An arginine near the end of a helix stood out at this site, touched by both CDR-H1 and CDR-H3 of the starting antibody Fv. It belonged to the target, a helix-turn-helix transcriptional regulator from an unclassified Caudoviricetes phage. All structures and binding effects here were computed, not measured.

Target sequence: MPKVTLTESDRMRERLATVIRVEMARQGTTTAKVAEKMDISRGALHYKVQDPGKLTVRELGQVVRMLHIPKEDLMEAIYGR

Starting Fv, numbered sequentially along each chain: VH: EVKLEESGGGLVQPGGSMKLSCVASRFGDGLGLMNWVRQSPEKGLEWVAQIWNEQFDYATHYAESVKGRFTISRDDSKSSVYLQMNNLRAEDTGIYYCTGGKDWNWGQGTLVTVSA VL: DIVMTQAAPSVPVTPGESVSISCRSSKSHSELSYLSGLYWFLQRPGQSPQLLIYRTSNRHSGVPDRFSGSGSGTAFTLRISRVEAEDVGVYYCMQGIITSLTFGAGTKLELK

Here is the predicted structure of the unmutated complex.
Amino acid sequence: MPKVTLTESDRMRERLATVIRVEMARQGTTTAKVAEKMDISRGALHYKVQDPGKLTVRELGQVVRMLHIPKEDLMEAIYGR
Amino acid sequence: EVKLEESGGGLVQPGGSMKLSCVASRFGDGLGLMNWVRQSPEKGLEWVAQIWNEQFDYATHYAESVKGRFTISRDDSKSSVYLQMNNLRAEDTGIYYCTGGKDWNWGQGTLVTVSA
Amino acid sequence: DIVMTQAAPSVPVTPGESVSISCRSSKSHSELSYLSGLYWFLQRPGQSPQLLIYRTSNRHSGVPDRFSGSGSGTAFTLRISRVEAEDVGVYYCMQGIITSLTFGAGTKLELK
């Protein structure tokens, strides 16, 4: 198989997943705890944290607010710079 | 909100060993990413070791000056972090703080003195 | 290895004065500034350090708004407007969150 070249959309999703996953670990919370506060299933959130492109806008907003992700860090994840 | 308390420091001879403990008294989520940081008059604050949570398989990292001599560990059921220090040297003398987590809380520190 | 340099070991101030404390890293941020962002801590006499600024410019909860952080690349600044007596202490910058963390040597803020 030839190498797959990452698109900007792929890179954005990776950056955002990194910020979300690392921040959850840094704060000592879990996907289960976050999902409970969002009133969605743990499995649904787990899948969406692995690929944040599957988060709805509402769900992304909830995650960012719950984790207190600064707007600059969120913008960097989305835009890359 | 989270209170951290270090213990286990004291006087030890060069080449000796000592184990530090840090207990979190509460609250909410787990401990998160935790660090040991030491302080001396000569060097100020110096990061020593870091341990991640279960989601990252309790991954650990160490300052080069302590690799192979120090081991960080944790016991989430006791809300505790530990630092096993072996083959201690005079330059390891200092106040050792447990710090990190959501709000970068710091304990009050425990004094380690390595002196002949 | 990253070296964090705080060029001024101490800064004398008069209450009400505004001051800046500088911090420079030996390397620029790699990929995400989130992963290698700059933190500022204050250690007051006889106390443990406390967080002031996280990820370069974000004020920690409860920190007065007269404290602000800025910077990019390798150069970072903590600004304190209208210094008060309670601001006396040693200010440390720190870079990193994962794998390794590096502190500056500290800058002591002293009242004249």

What heavy-chain Leu31Arg and Gly32Leu with light-chain Glu31Asp and Tyr54Asp produced was far weaker predicted binding than the starting baseline. No reliable pose emerged. Heavy-chain Gly32 had skimmed target residues Ala25 to Gly28, and light-chain Tyr54 had rested on target Pro70, so crowding and lost packing were plausible causes.

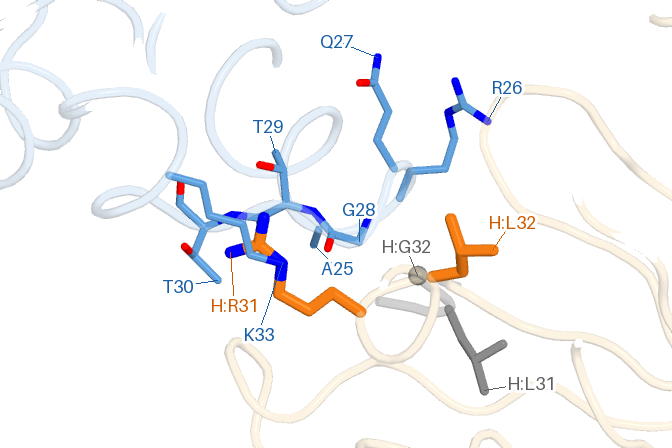
Heavy-chain Gly32Leu and Leu31Arg near target Ala25 to Thr30, with old side chains gray, new ones orange and target residues blue. Each close-up shows one of several predicted models, with close polar atoms joined by dashes; the discussion ignores those that don't recur across predictions.

Quick pass on heavy-chain Leu31Asp and Leu33Pro with light-chain Ser33Gly: they seemed to hurt modelled binding badly, leaving the pose uncertain. Leu33 had hydrogen-bonded to target Arg26, backbone to backbone, and Ser33 to target Glu76. Proline lacks a backbone NH and glycine a hydroxyl, so either contact may have suffered.

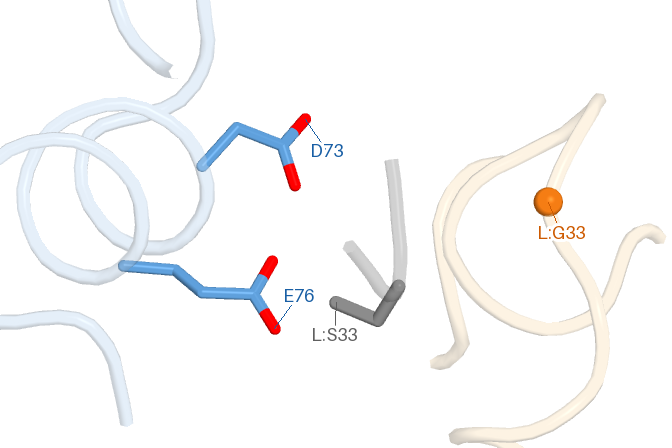
Light-chain Ser33Gly beside target Asp73 and Glu76.

Re: light-chain Ser33His and Tyr34Lys, the design was predicted to bind far more loosely. It could not be placed with confidence. Tyr34 had covered target Val19 and Val22, a greasy patch that probably suited lysine poorly.

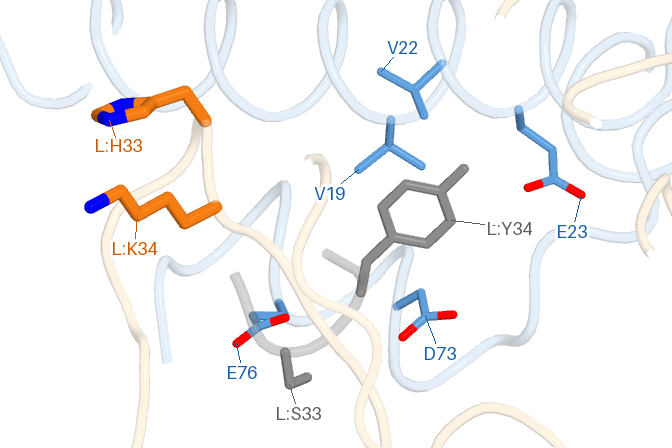
Light-chain Tyr34Lys and Ser33His with target Val19, Val22, Glu23 and Glu76.

Heavy-chain Phe56Asn with light-chain Tyr34Phe produced tighter predicted binding and became the baseline. Asn56 traded aromatic packing for a hydrogen bond to target Arg21. Phe34, lacking the hydroxyl, gave up hydrogen bonding to target Glu23 and settled against Arg15, Thr18, Val19, Glu76 and Ala77. Contacts shifted elsewhere too, and neither mutation could take sole credit.

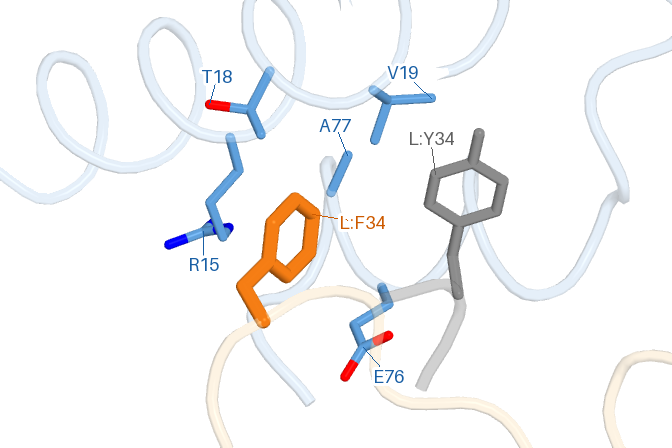
Light-chain Tyr34Phe among target Arg15, Thr18, Val19, Glu76 and Ala77.

Quick pass on heavy-chain Leu31Ile and Asn53Asp with light-chain Gly96Glu: they seemed to help computed binding, and all were kept. The heavy-chain positions held their old contacts, while Glu96 formed a salt bridge to target Arg26 where glycine had offered nothing steady. That charge pair was the likeliest contributor, though it was not tested alone.

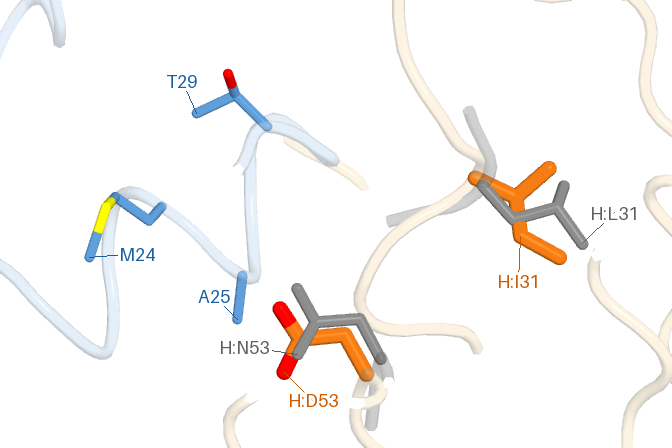
Heavy-chain Asn53Asp and Leu31Ile near target Met24, Ala25 and Thr29.

With heavy-chain Gly30Ile and Asn56Leu plus light-chain His29Phe and Ser30Ala, the Fv was expected to bind more loosely. Ile30 lost glycine's backbone hydrogen bond to target Gly28, Leu56 lost the bond to target Arg21, and Phe29 let go of target Glu76 and Arg81. New packing and a backbone bond from Ala30 to Arg81 apparently did not compensate.

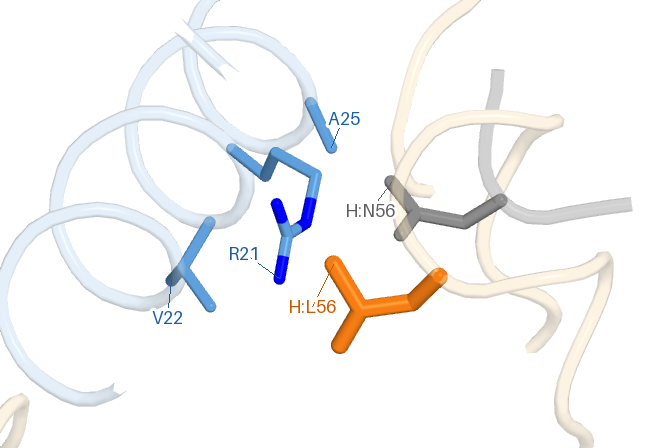
Heavy-chain Asn56Leu beside target Arg21, Val22 and Ala25.

What heavy-chain Gln55Asn and light-chain His29Arg produced was weaker modelled binding. Gln55 had packed against target Thr30 and hydrogen-bonded to Thr31; asparagine, a methylene shorter, only grazed them. Arg29 gained a salt bridge to target Glu76, seemingly too little to cover the loss.

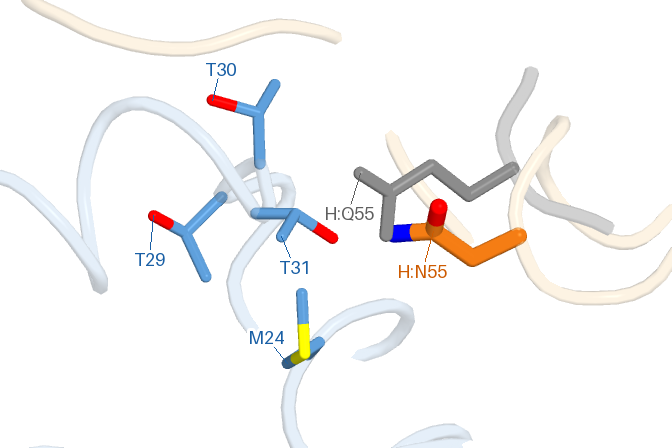
Heavy-chain Gln55Asn with target Met24 and Thr29 to Thr31.

Heavy-chain Gln55Asn and Asp103Asn with light-chain His29Arg also seemed to hurt predicted binding. Heavy-chain position 103 had no steady contact either way. Asn55 again missed its bond to target Thr31, and Arg29, though paired with target Glu76, sat near the like charge of target Arg81.

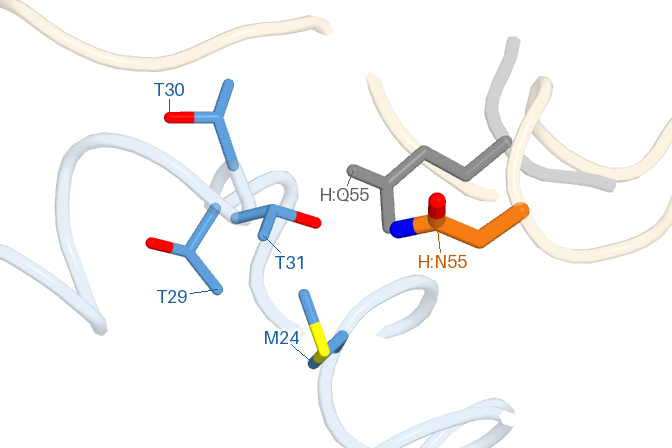
Heavy-chain Gln55Asn near target Thr30 and Thr31.

Re: heavy-chain Gln55Asn with light-chain His29Arg and Ile97Thr, computed binding was looser than the baseline's. Light-chain position 97 stayed clear of the target, leaving the same trade of hydrogen bonds at target Thr31 for a salt bridge at Glu76.

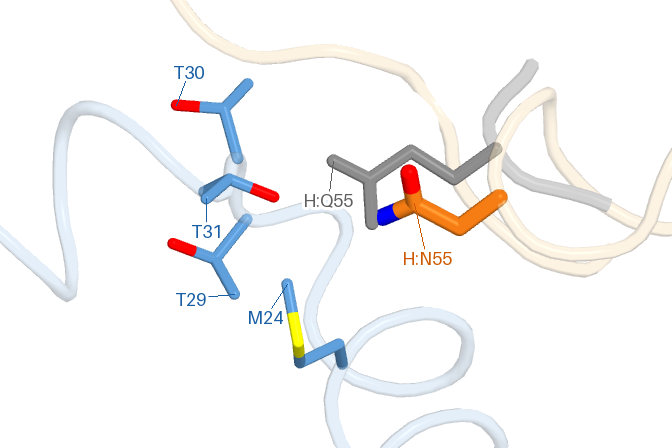
Heavy-chain Gln55Asn alongside target Thr29 to Thr31.

Heavy-chain Gly30Asn and Asp53Leu with light-chain Leu32Ile gave weaker predicted binding. Leu53 added packing against target Gly28, but Asn30 lost the backbone bond to that residue, and Ile32 lost leucine's backbone bond to target Arg81. Glycine's flexibility may have been what let CDR-H1 meet the target loop.

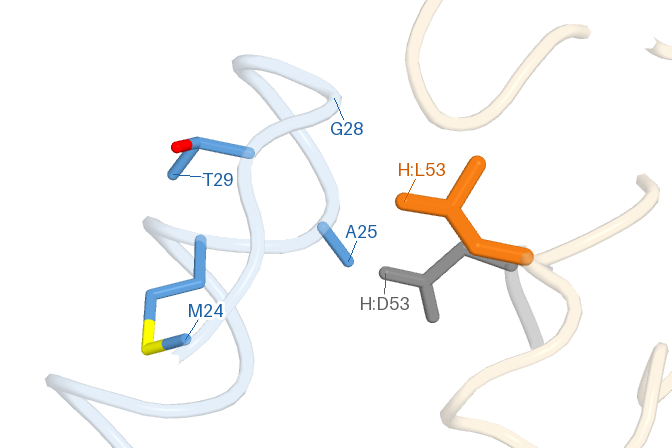
Heavy-chain Asp53Leu near target Ala25 and Gly28.

Quick pass on heavy-chain Gln55Asp with light-chain His29Leu, Thr56Val and Glu96Met: they seemed to hurt modelled binding severely. Asp55 still bonded to target Thr31, and Val56 made no steady contact. Met96 lay against target Arg26 without pairing its charge, while Leu29 lost target Glu76 and Arg81, so missing polar contacts were the probable cost.

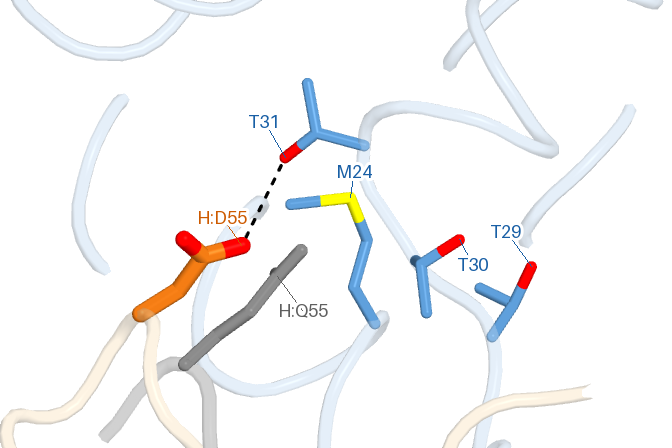
Heavy-chain Gln55Asp with target Met24 and Thr29 to Thr31.

As for heavy-chain Gly28Thr, Trp52Tyr and Gln55Asn with light-chain His29Arg, this design was predicted to bind more tightly and became the baseline. Asn55 now hydrogen-bonded to target Thr31, and Arg29 packed against target Glu72 while bridging to both Asp73 and Glu76. Since that pair had fared worse alone, Thr28, Tyr52 or both evidently tipped the balance. Their own contacts did not explain how: Thr28 only brushed target Lys33, and Tyr52 covered target Val22 and Ala25 as tryptophan had. Perhaps the smaller ring let the Fv seat differently.

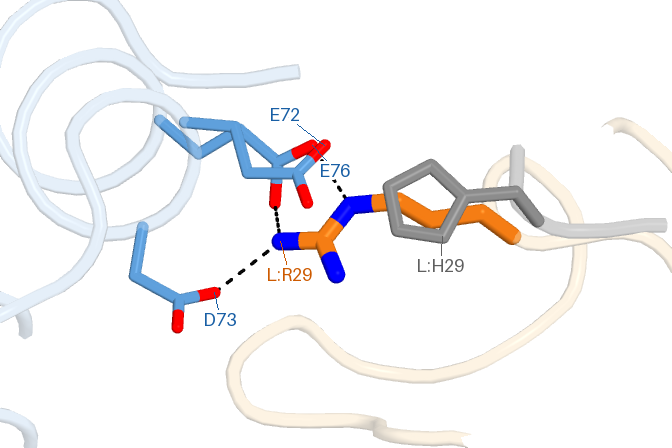
Light-chain His29Arg with target Glu72, Asp73 and Glu76.

What heavy-chain Tyr52Ser with light-chain Arg29Lys and Ser36Asp produced was far weaker computed binding, with no trustworthy pose. Serine probably could not cover target Val22 and Ala25 as the ring had, and Asp36 may have been repelled by nearby target Asp73.

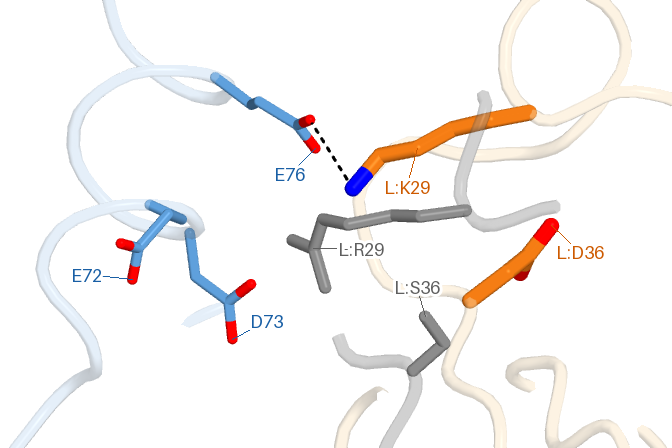
Light-chain Arg29Lys and Ser36Asp near target Glu72, Asp73 and Glu76.

Heavy-chain Asp29Trp and Gly32Leu with light-chain Arg29Ile and Phe34Tyr seemed to hurt predicted binding greatly. Salt bridges vanished on both sides: the heavy-chain one to target Lys33 and the light-chain ones to target Asp73 and Glu76. Heavy-chain Gly30 also lost its backbone bond as Leu32 pressed on target Gly28. Tyr34 kept phenylalanine's packing, making it a less likely culprit.

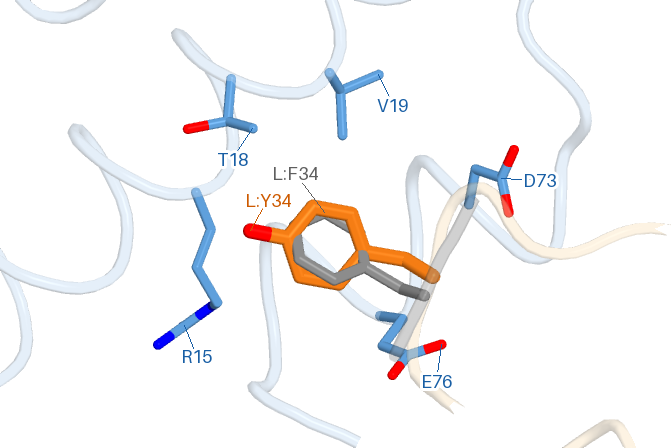
Light-chain Phe34Tyr among target Arg15, Thr18, Val19 and Glu76.

Re: heavy-chain Gly30Arg and Asn55Thr with light-chain Glu96Asp, the design was expected to bind far more loosely, and its placement was unresolved. The replaced residues had held target Gly28, Thr31 and Arg26, respectively. Aspartate kept the charge but may have been too short to reach Arg26.

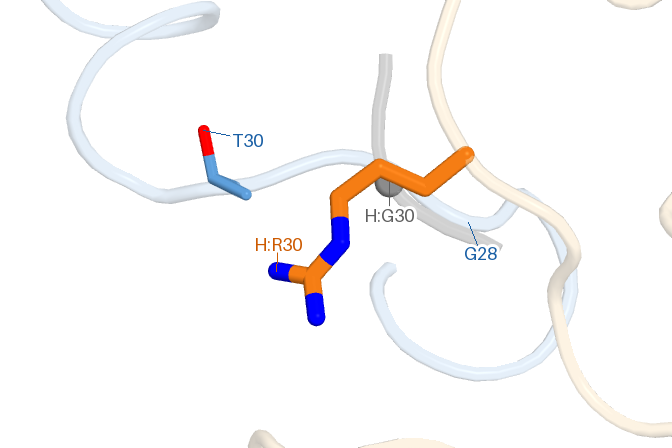
Heavy-chain Gly30Arg beside target Gly28 and Thr30.

Heavy-chain Leu33Phe, Tyr52Ile and Lys102Val produced much weaker modelled binding. Phe33 and Val102 preserved the earlier contacts, but Ile52 lost target Val22 and scarcely reached Ala25, suggesting that this patch wanted a ring at position 52. Light-chain Glu96 also stopped packing against target Arg26.

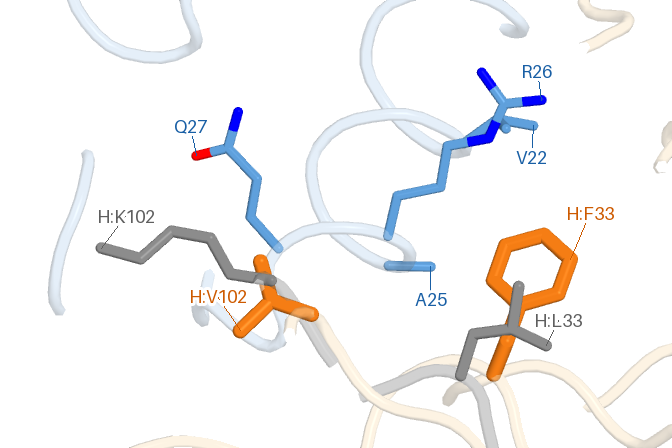
Heavy-chain Leu33Phe and Lys102Val with target Val22 and Ala25 to Gln27.

Quick pass on heavy-chain Gly30Tyr and Tyr52Asn with light-chain Ser36Arg and Glu96Arg: they seemed to hurt computed binding badly. Without a dependable pose the cause was uncertain, but the glycine at target Gly28 and the ring over target Val22 were gone, and target Arg26's acidic partner had become a like charge.

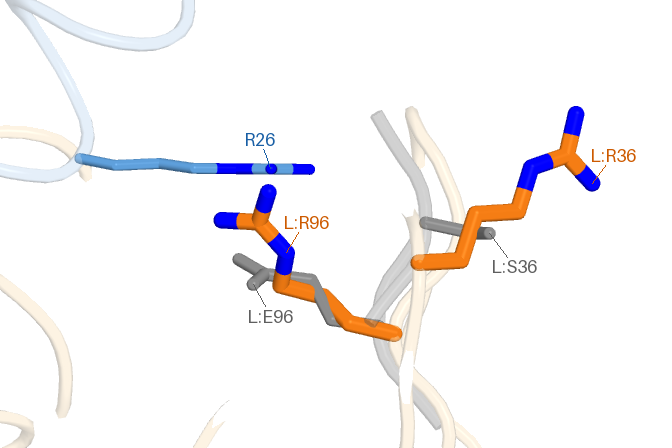
Light-chain Ser36Arg and Glu96Arg with target Arg26.

The best design overall carried heavy-chain Gly28Thr, Leu31Ile, Trp52Tyr, Asn53Asp, Gln55Asn and Phe56Asn, plus light-chain His29Arg, Tyr34Phe and Gly96Glu. It was predicted to bind far better than the start, with a confidently modelled interface.

Its sequence: VH: EVKLEESGGGLVQPGGSMKLSCVASRFTDGIGLMNWVRQSPEKGLEWVAQIYDENNDYATHYAESVKGRFTISRDDSKSSVYLQMNNLRAEDTGIYYCTGGKDWNWGQGTLVTVSA VL: DIVMTQAAPSVPVTPGESVSISCRSSKSRSELSFLSGLYWFLQRPGQSPQLLIYRTSNRHSGVPDRFSGSGSGTAFTLRISRVEAEDVGVYYCMQEIITSLTFGAGTKLELK

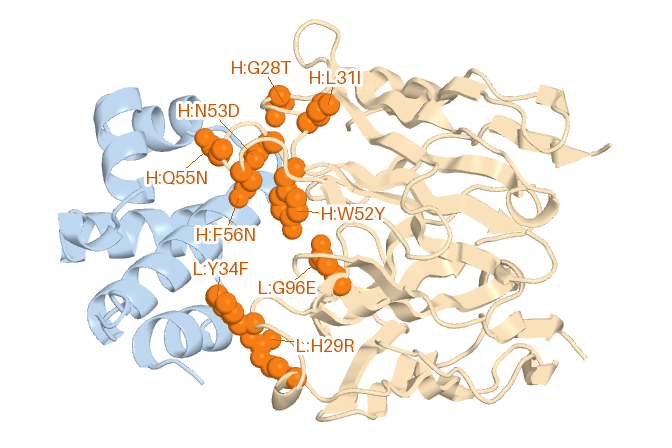
The final complex, with the target pale blue, the Fv pale orange and mutated side chains as orange spheres.

The predictions favored matched charges: light-chain Glu96 for target Arg26, light-chain Arg29 for target Asp73 and Glu76, and heavy-chain Asp29 for target Lys33. They favored hydrophobic cover along the target helix, with light-chain Phe34 and Leu35 over Thr18 and Val19, and an aromatic at heavy-chain 52 over Val22 and Ala25. Heavy-chain Gly30, Leu33 and Lys102 supplied backbone hydrogen bonds around the helix's end, while the amides of heavy-chain Asn55 and Asn56 suited target Thr31 and Arg21. The Asn55 and Arg29 pair paid off only alongside heavy-chain Thr28 and Tyr52.

Because mutations came in groups, the warnings were inferences. The predictions disfavored replacing the glycines at heavy-chain 30 and 32, removing the rings at heavy-chain 52 or light-chain 34, making light-chain 29 hydrophobic, and shortening, neutralizing or reversing the acid facing target Arg26.